Substitutions in a minibinder against a Nitrospirota nucleotidyltransferase domain-containing protein

The target is a nucleotidyltransferase domain-containing protein from a Nitrospirota bacterium.

Target sequence: MYDKILSMKERILKVFEDFPEVLFAYLFGSVSEGISGPLSDLDIAIYMKPYSGERYIKLHTALCRILRRSDIDLLVLNRTRNLILIEEIFRKGQLIYDKEPGFRIEYEVKMIHRAIDFRTQRKAVMGI

Starting binder sequence: DRLFEALRDSGLLDGMTEAQIELLEAMLETGIPYKSYSPRVREAFAEVFGPEVIQAIEELEAA

Co-folded model of the target and the binder:
Amino acid sequence: MYDKILSMKERILKVFEDFPEVLFAYLFGSVSEGISGPLSDLDIAIYMKPYSGERYIKLHTALCRILRRSDIDLLVLNRTRNLILIEEIFRKGQLIYDKEPGFRIEYEVKMIHRAIDFRTQRKAVMGI
Amino acid sequence: DRLFEALRDSGLLDGMTEAQIELLEAMLETGIPYKSYSPRVREAFAEVFGPEVIQAIEELEAA
Repeated sequence: MYDKILSMKERILKVFEDFPEVLFAYLFGSVSEGISGPLSDLDIAIYMKPYSGERYIKLHTALCRILRRSDIDLLVLNRTRNLILIEEIFRKGQLIYDKEPGFRIEYEVKMIHRAIDFRTQRKAVMGI
Repeated sequence: DRLFEALRDSGLLDGMTEAQIELLEAMLETGIPYKSYSPRVREAFAEVFGPEVIQAIEELEAA
């Protein structure tokens, strides 16, 4: 009987049961790429709507408790302006939770297009 | 625990809601040093609890 042995992903998903405002999530960075060491952060990206700083902290604290880790970095996709990082997460990250697949796919396409437009506009300005 | 009581005794929690105080207590109960949190997480803590509370935590942890 192994009910008490849960994978890292299963523990994360159990926390999300108490946070209905998390619509989808990815692992990214070194853990997603299989290059994790003893000092590697655990990088989690979430789409959280509505956003609340208090709910963010509560979520982060719950993740630290269930995973028994202090090194969790928690990025909120819909609050960052780093389009290059967001695009990288969609291309290389590992989708671990998705309760709104249609919305998630539309969001990914929209943000990738914005990242392309940003790079194109930035190149035009800096090329001058 | 000792850090939470020091913050309470200093009066820094007087302006916080009961929910915010419970959240802060839960965060401190983890035993995770404030300096070990990522910059993104620390920014969220400062936004919610305010710079005076965060500064006090850092000072008490350094002692």

All structures here are computed, and each effect comes from comparing modelled interfaces rather than from measurement.

With the starting binder as the template, what happens when phenylalanine takes the place of Met27, in its second helix?

Prediction: Binding is greatly reduced. Met27 only grazes the target's Thr61, and phenylalanine finds no lasting contact. So slight a contact does not explain the loss, though a rigid ring may fit poorly where a flexible chain sat.

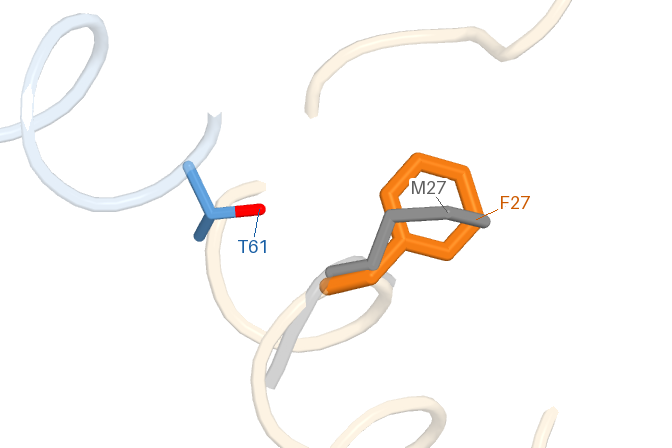
Phenylalanine in place of Met27 near target Thr61, with the old side chain gray, the new one orange and target residues blue. In every panel, a dashed line is a polar contact in that particular model; the discussion ignores those that don't recur across predictions.

How does the binder fare with arginine in place of Val48, in its third helix?

Prediction: The substitution is expected to be highly damaging. Val48 rests against the target's Gly53, Glu54 and Ile57, whereas the mutant cannot be placed reliably on the target. A long, charged chain probably cannot settle where compact valine meets the target helix.

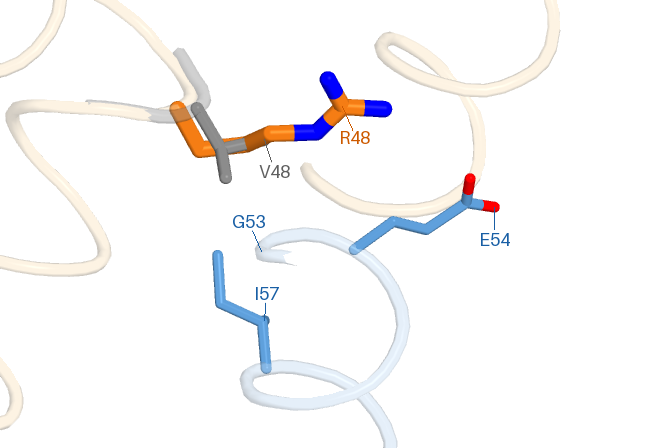
Arginine in place of Val48, with target Gly53, Glu54 and Ile57.

What is the effect of methionine in place of Leu23, in the binder's second helix?

Prediction: This is predicted to impair binding severely. Leucine lies against the target's Glu54, Ile57 and Lys58, while methionine keeps Glu54 and Lys58 but misses Ile57. Both side chains are nonpolar, so leucine's branched shape, and its fit against Ile57, seem to matter.

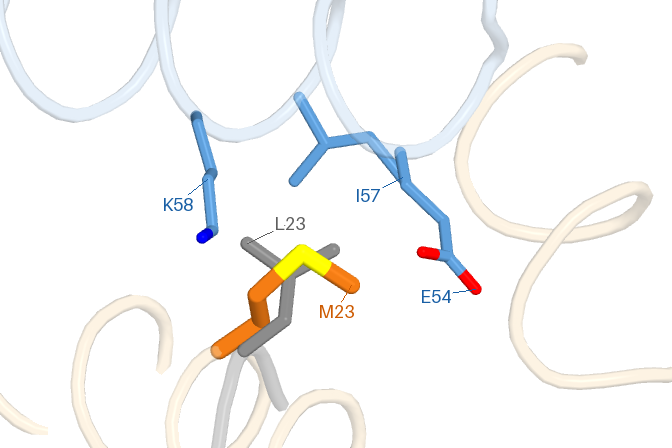
Methionine in place of Leu23, with target Glu54, Ile57 and Lys58.

What follows from valine in place of Glu29, also in the binder's second helix?

Prediction: Modelled binding is reduced. Glu29 forms a salt bridge with the target's Arg65. Valine, short and uncharged, makes no persistent contact, and losing the charge pair is the likely cost.

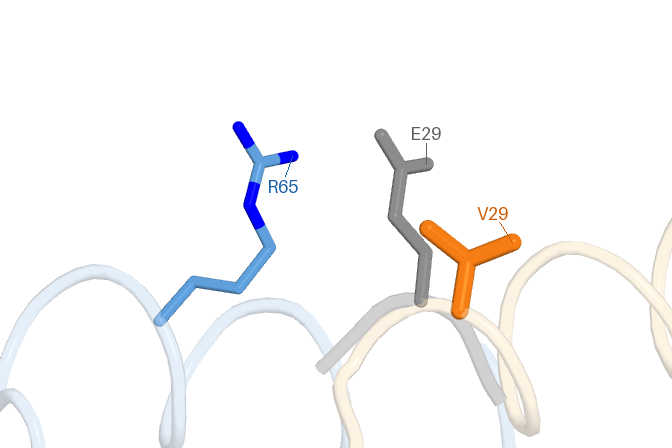
Valine in place of Glu29, with target Arg65.

How does threonine perform in place of Ile32, in the loop after the binder's second helix?

Prediction: The substitution is predicted to be tolerated, with about the same result as the template, and is not carried forward. Isoleucine touches the target's Cys64 and Ser70, and threonine only Ser70. The backbone hydrogen bond from binder Ala26 to target Arg65 also disappears. Neither lost contact appears essential.

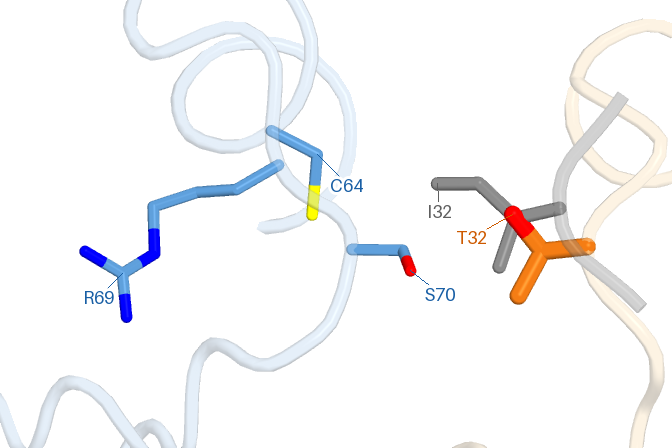
Threonine in place of Ile32, with target Cys64, Arg69 and Ser70.

And what of glutamate in place of the binder's Ile32?

Prediction: Glutamate is predicted to impair binding. It hydrogen-bonds to the target's Ser70 and stays against it, but gives up isoleucine's contact with Cys64. Threonine loses Cys64 without a clear penalty, so the charge or longer shape of glutamate is the more likely problem.

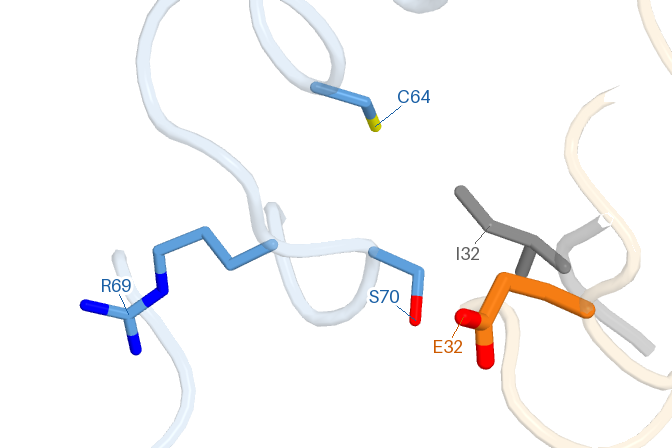
Glutamate in place of Ile32, with target Cys64, Arg69 and Ser70.

What happens with arginine in place of the binder's Leu23?

Prediction: Computed binding is sharply reduced. Leucine's fit against the target's Glu54, Ile57 and Lys58 gives way to a complex with no dependable arrangement. Arginine could in principle pair with Glu54, but it also brings positive charge toward Lys58 and, like methionine, lacks leucine's compact, branched shape.

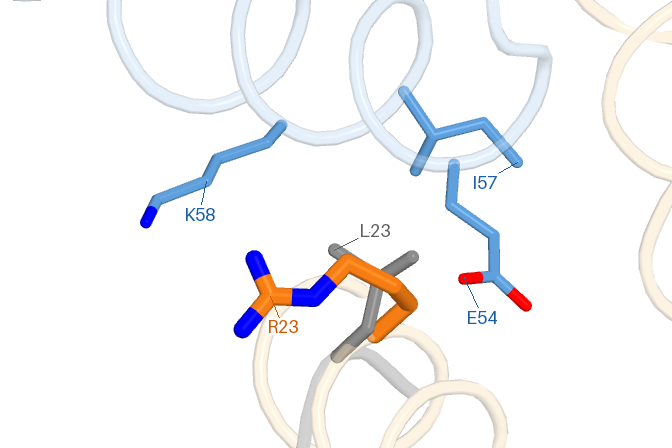
Arginine in place of Leu23, with target Glu54, Ile57 and Lys58.

How does the mutant with isoleucine in place of Glu29 compare with the template?

Prediction: The change is predicted to be very damaging. The salt bridge to the target's Arg65 is gone, and isoleucine makes no stable contact instead. Like valine, it is uncharged and branches near the backbone, which helices tend to disfavor. The contacts do not show why it fares worse than valine.

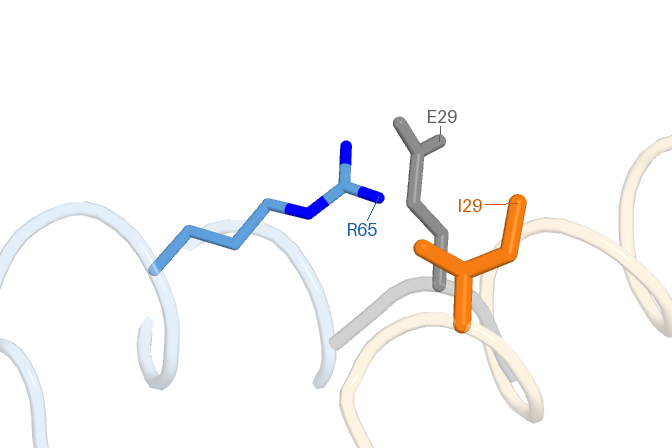
Isoleucine in place of Glu29, with target Arg65.

What does tryptophan do in place of the binder's Glu29?

Prediction: Predicted binding is much reduced. Although aromatic rings can stack against arginine, this one finds no consistent partner on the target. Both the salt bridge to target Arg65 and the backbone hydrogen bond from binder Ala26 to that residue are lost. Taken together, the substitutions here suggest that nonpolar bulk cannot stand in for the negative charge.

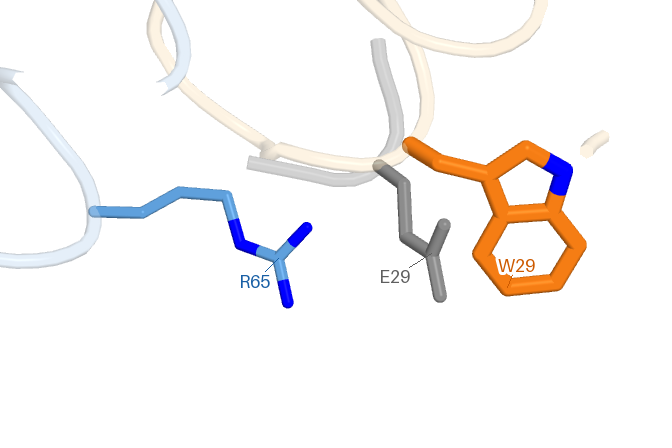
Tryptophan in place of Glu29, with target Arg65.

What is the outcome with histidine in place of the binder's Val48?

Prediction: Histidine is expected to impair binding greatly. It meets the target's Gly53, Glu54 and Ile57 just as valine does, but binder Gln20 loses its hydrogen bond to Glu54. Touching the same residues need not mean fitting them equally well, and histidine, like arginine, may be too large and polar for this spot.

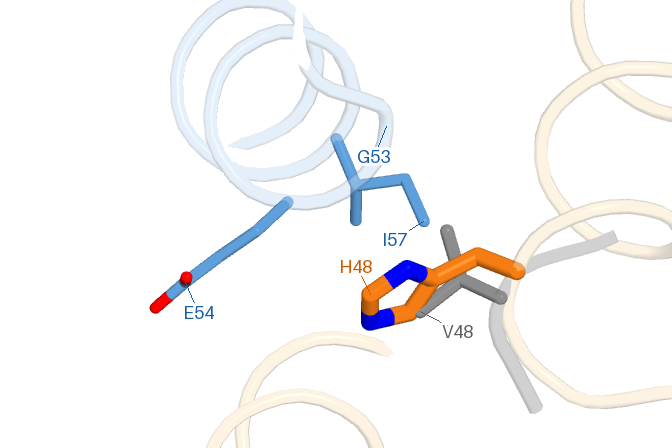
Histidine in place of Val48, with target Gly53, Glu54 and Ile57.

How does the binder respond to leucine in place of Arg40, in its third helix?

Prediction: Modelled binding is strongly reduced. Arg40 forms a salt bridge with Asp73 and leans on Leu75, both in a target strand. Leucine preserves only the Leu75 contact, which suggests that the charge pair is a major part of arginine's contribution.

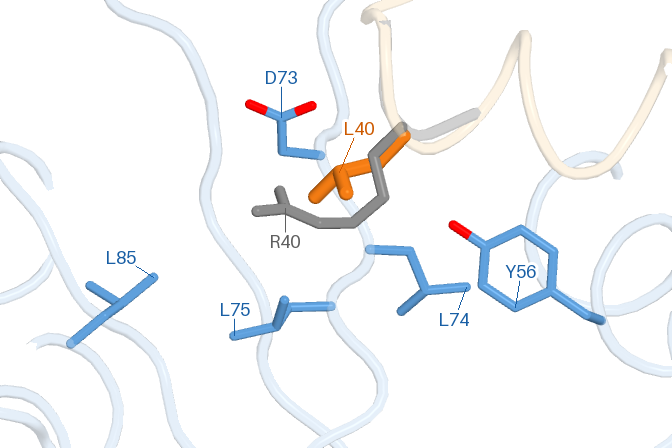
Leucine in place of Arg40, with target Tyr56, Asp73, Leu74, Leu75 and Leu85.

What results from serine in place of Ala44, in the same binder helix?

Prediction: This substitution is predicted to be severely damaging. Both alanine and serine sit against the target's Tyr56, so the contacts do not account for the result. Serine may bury a hydroxyl group without a partner, and it favors helices less than alanine does.

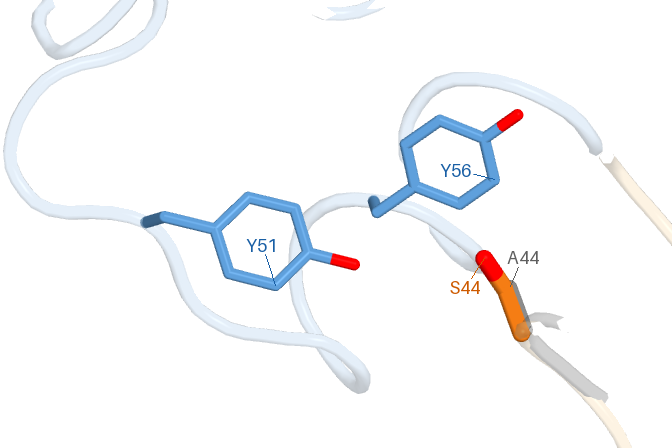
Serine in place of Ala44, with target Tyr51 and Tyr56.

What is the effect of threonine in place of Val41, also in the binder's third helix?

Prediction: Threonine is predicted to impair binding. It keeps valine's contact with the target's His60 and adds a hydrogen bond to it, while binder Ser38 no longer nestles against target Asp73. The two side chains are similar in shape, so the new bond may not repay the cost of taking a polar group out of water.

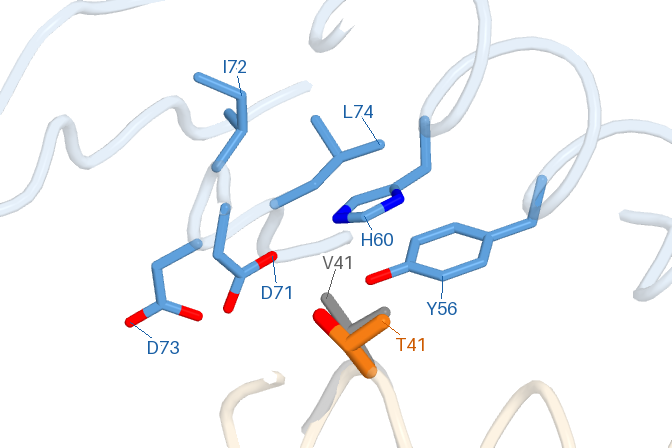
Threonine in place of Val41, with target His60 and neighbors including Tyr56 and Asp73.

How does the binder fare with leucine in place of Thr30, in its second helix?

Prediction: Computed binding is improved, and this mutant becomes the template. Threonine merely brushes the target's Thr61 and Arg65, whereas leucine settles against both. Its longer nonpolar side chain probably fills the space between the helices better, outweighing the loss of the backbone hydrogen bond from binder Ala26 to Arg65.

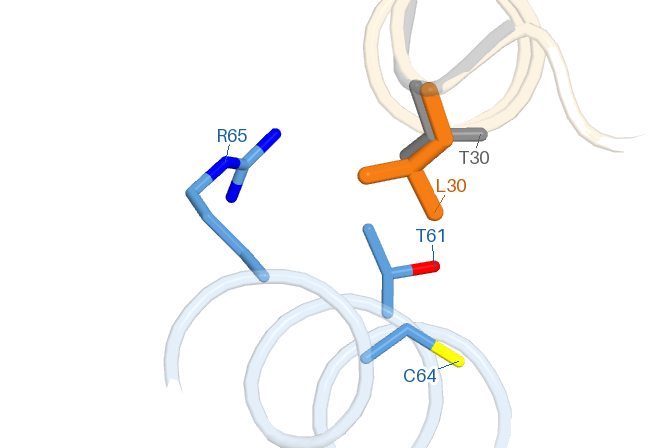
Leucine in place of Thr30, with target Thr61, Cys64 and Arg65.

On the template that carries Leu30, what happens with arginine in place of Val41?

Prediction: Arginine is predicted to be highly damaging. Valine sits against the target's His60, but the mutant has no trustworthy position on the target. A long, charged side chain probably cannot be accommodated at this site.

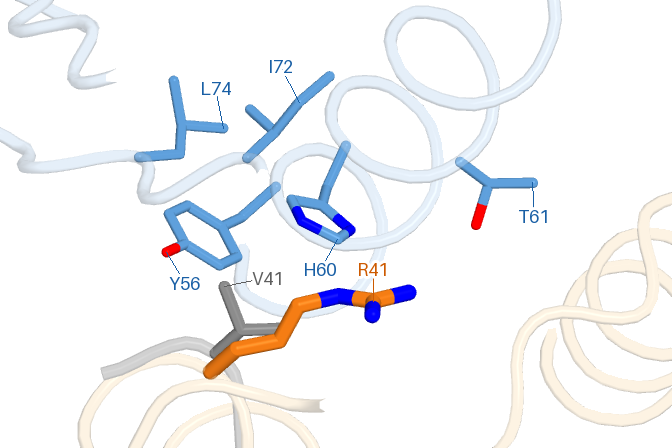
Arginine in place of Val41, laid onto the template's pose, with target Tyr56, His60, Thr61, Ile72 and Leu74.

And what of leucine in place of the binder's Val41?

Prediction: Predicted binding is markedly reduced. Leucine retains the target's His60 and also reaches Tyr56, and contacts shift elsewhere. Binder Met27 meets target Ile57, binder Glu29 gains a salt bridge to target Arg65 relative to this template, and binder Leu30 trades Arg65 for target Cys64. Meanwhile binder Ile32 leaves Cys64, and binder Gln20 loses its hydrogen bond to target Glu54. The larger side chain may nudge the binder out of its preferred fit. With threonine and arginine, this suggests that the site needs both valine's size and its nonpolar character.

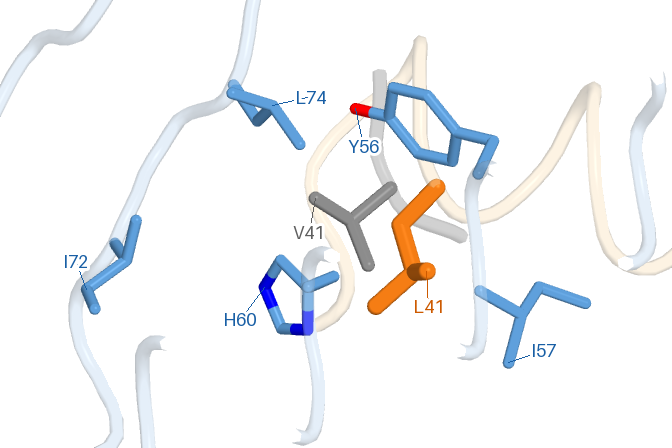
Leucine in place of Val41, with target Tyr56, Ile57, His60, Ile72 and Leu74.

What does isoleucine do in place of Leu60, in the binder's fourth helix?

Prediction: The substitution is predicted to be advantageous and is carried forward. Neither side chain makes lasting contact with the target. Elsewhere, salt bridges form from binder Glu29 to target Arg65 and from binder Glu47 to target Arg79. The binder's Gln20 loses its hydrogen bond to target Glu54, and its Leu30 and Phe49 part from target Thr61 and Ile57, respectively. The effect is presumably indirect, perhaps through the binder's internal packing, but the contacts do not establish a cause.

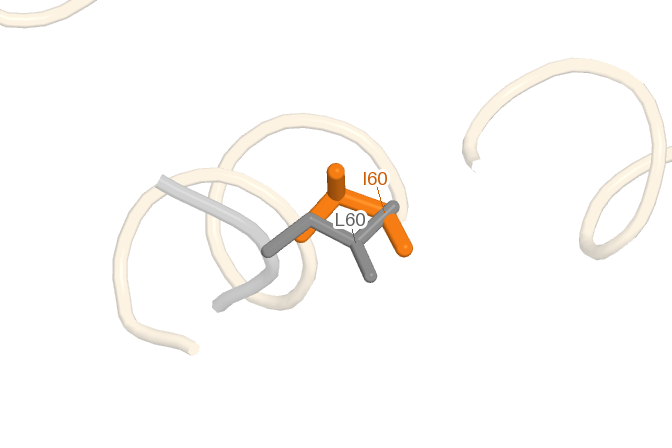
Isoleucine in place of Leu60, with no target residue near enough to be drawn.

The best design overall has leucine in place of Thr30 and isoleucine in place of Leu60. Its predicted binding is improved over the starting binder, and its interface is modelled with confidence.

Final binder sequence: DRLFEALRDSGLLDGMTEAQIELLEAMLELGIPYKSYSPRVREAFAEVFGPEVIQAIEEIEAA

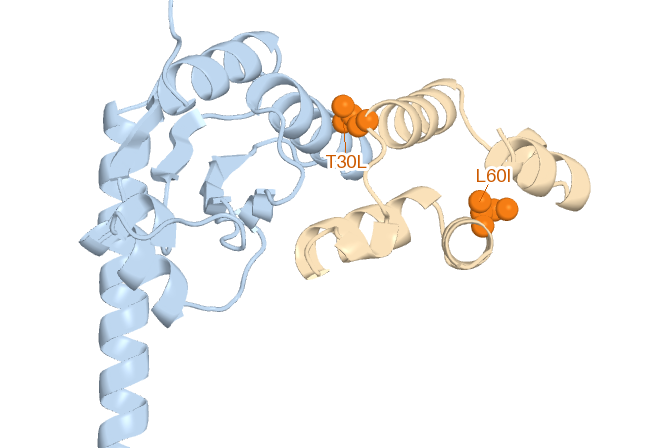
The final complex, with the target pale blue, the binder pale orange and the side chains that differ from the start as orange spheres.

What does this target want from a binder? The predictions favor closely fitted nonpolar side chains along the target helix that bears Tyr56, Ile57 and His60. On the binder, that means leucine at 23, valine at 41 and 48, and alanine at 44, with leucine at 30 against target Arg65. Binder Tyr37 and Phe45 also meet this helix, and Ser38 hydrogen-bonds to target Asp73, though these positions are untested.

The predictions also favor complementary charges, with binder Glu29 facing target Arg65 and binder Arg40 facing target Asp73. The pairing of binder Glu47 with target Arg79 may help but is not tested on its own. Binder position 32 accepts isoleucine or threonine, and isoleucine is preferred to leucine at binder position 60, away from the interface.

The changes to avoid, by these predictions, are larger or more polar side chains at binder positions 41, 44 and 48, methionine or arginine at 23, phenylalanine at 27, glutamate at 32, and nonpolar replacements for the charges at 29 and 40. An added hydrogen bond or contact does not by itself improve predicted binding.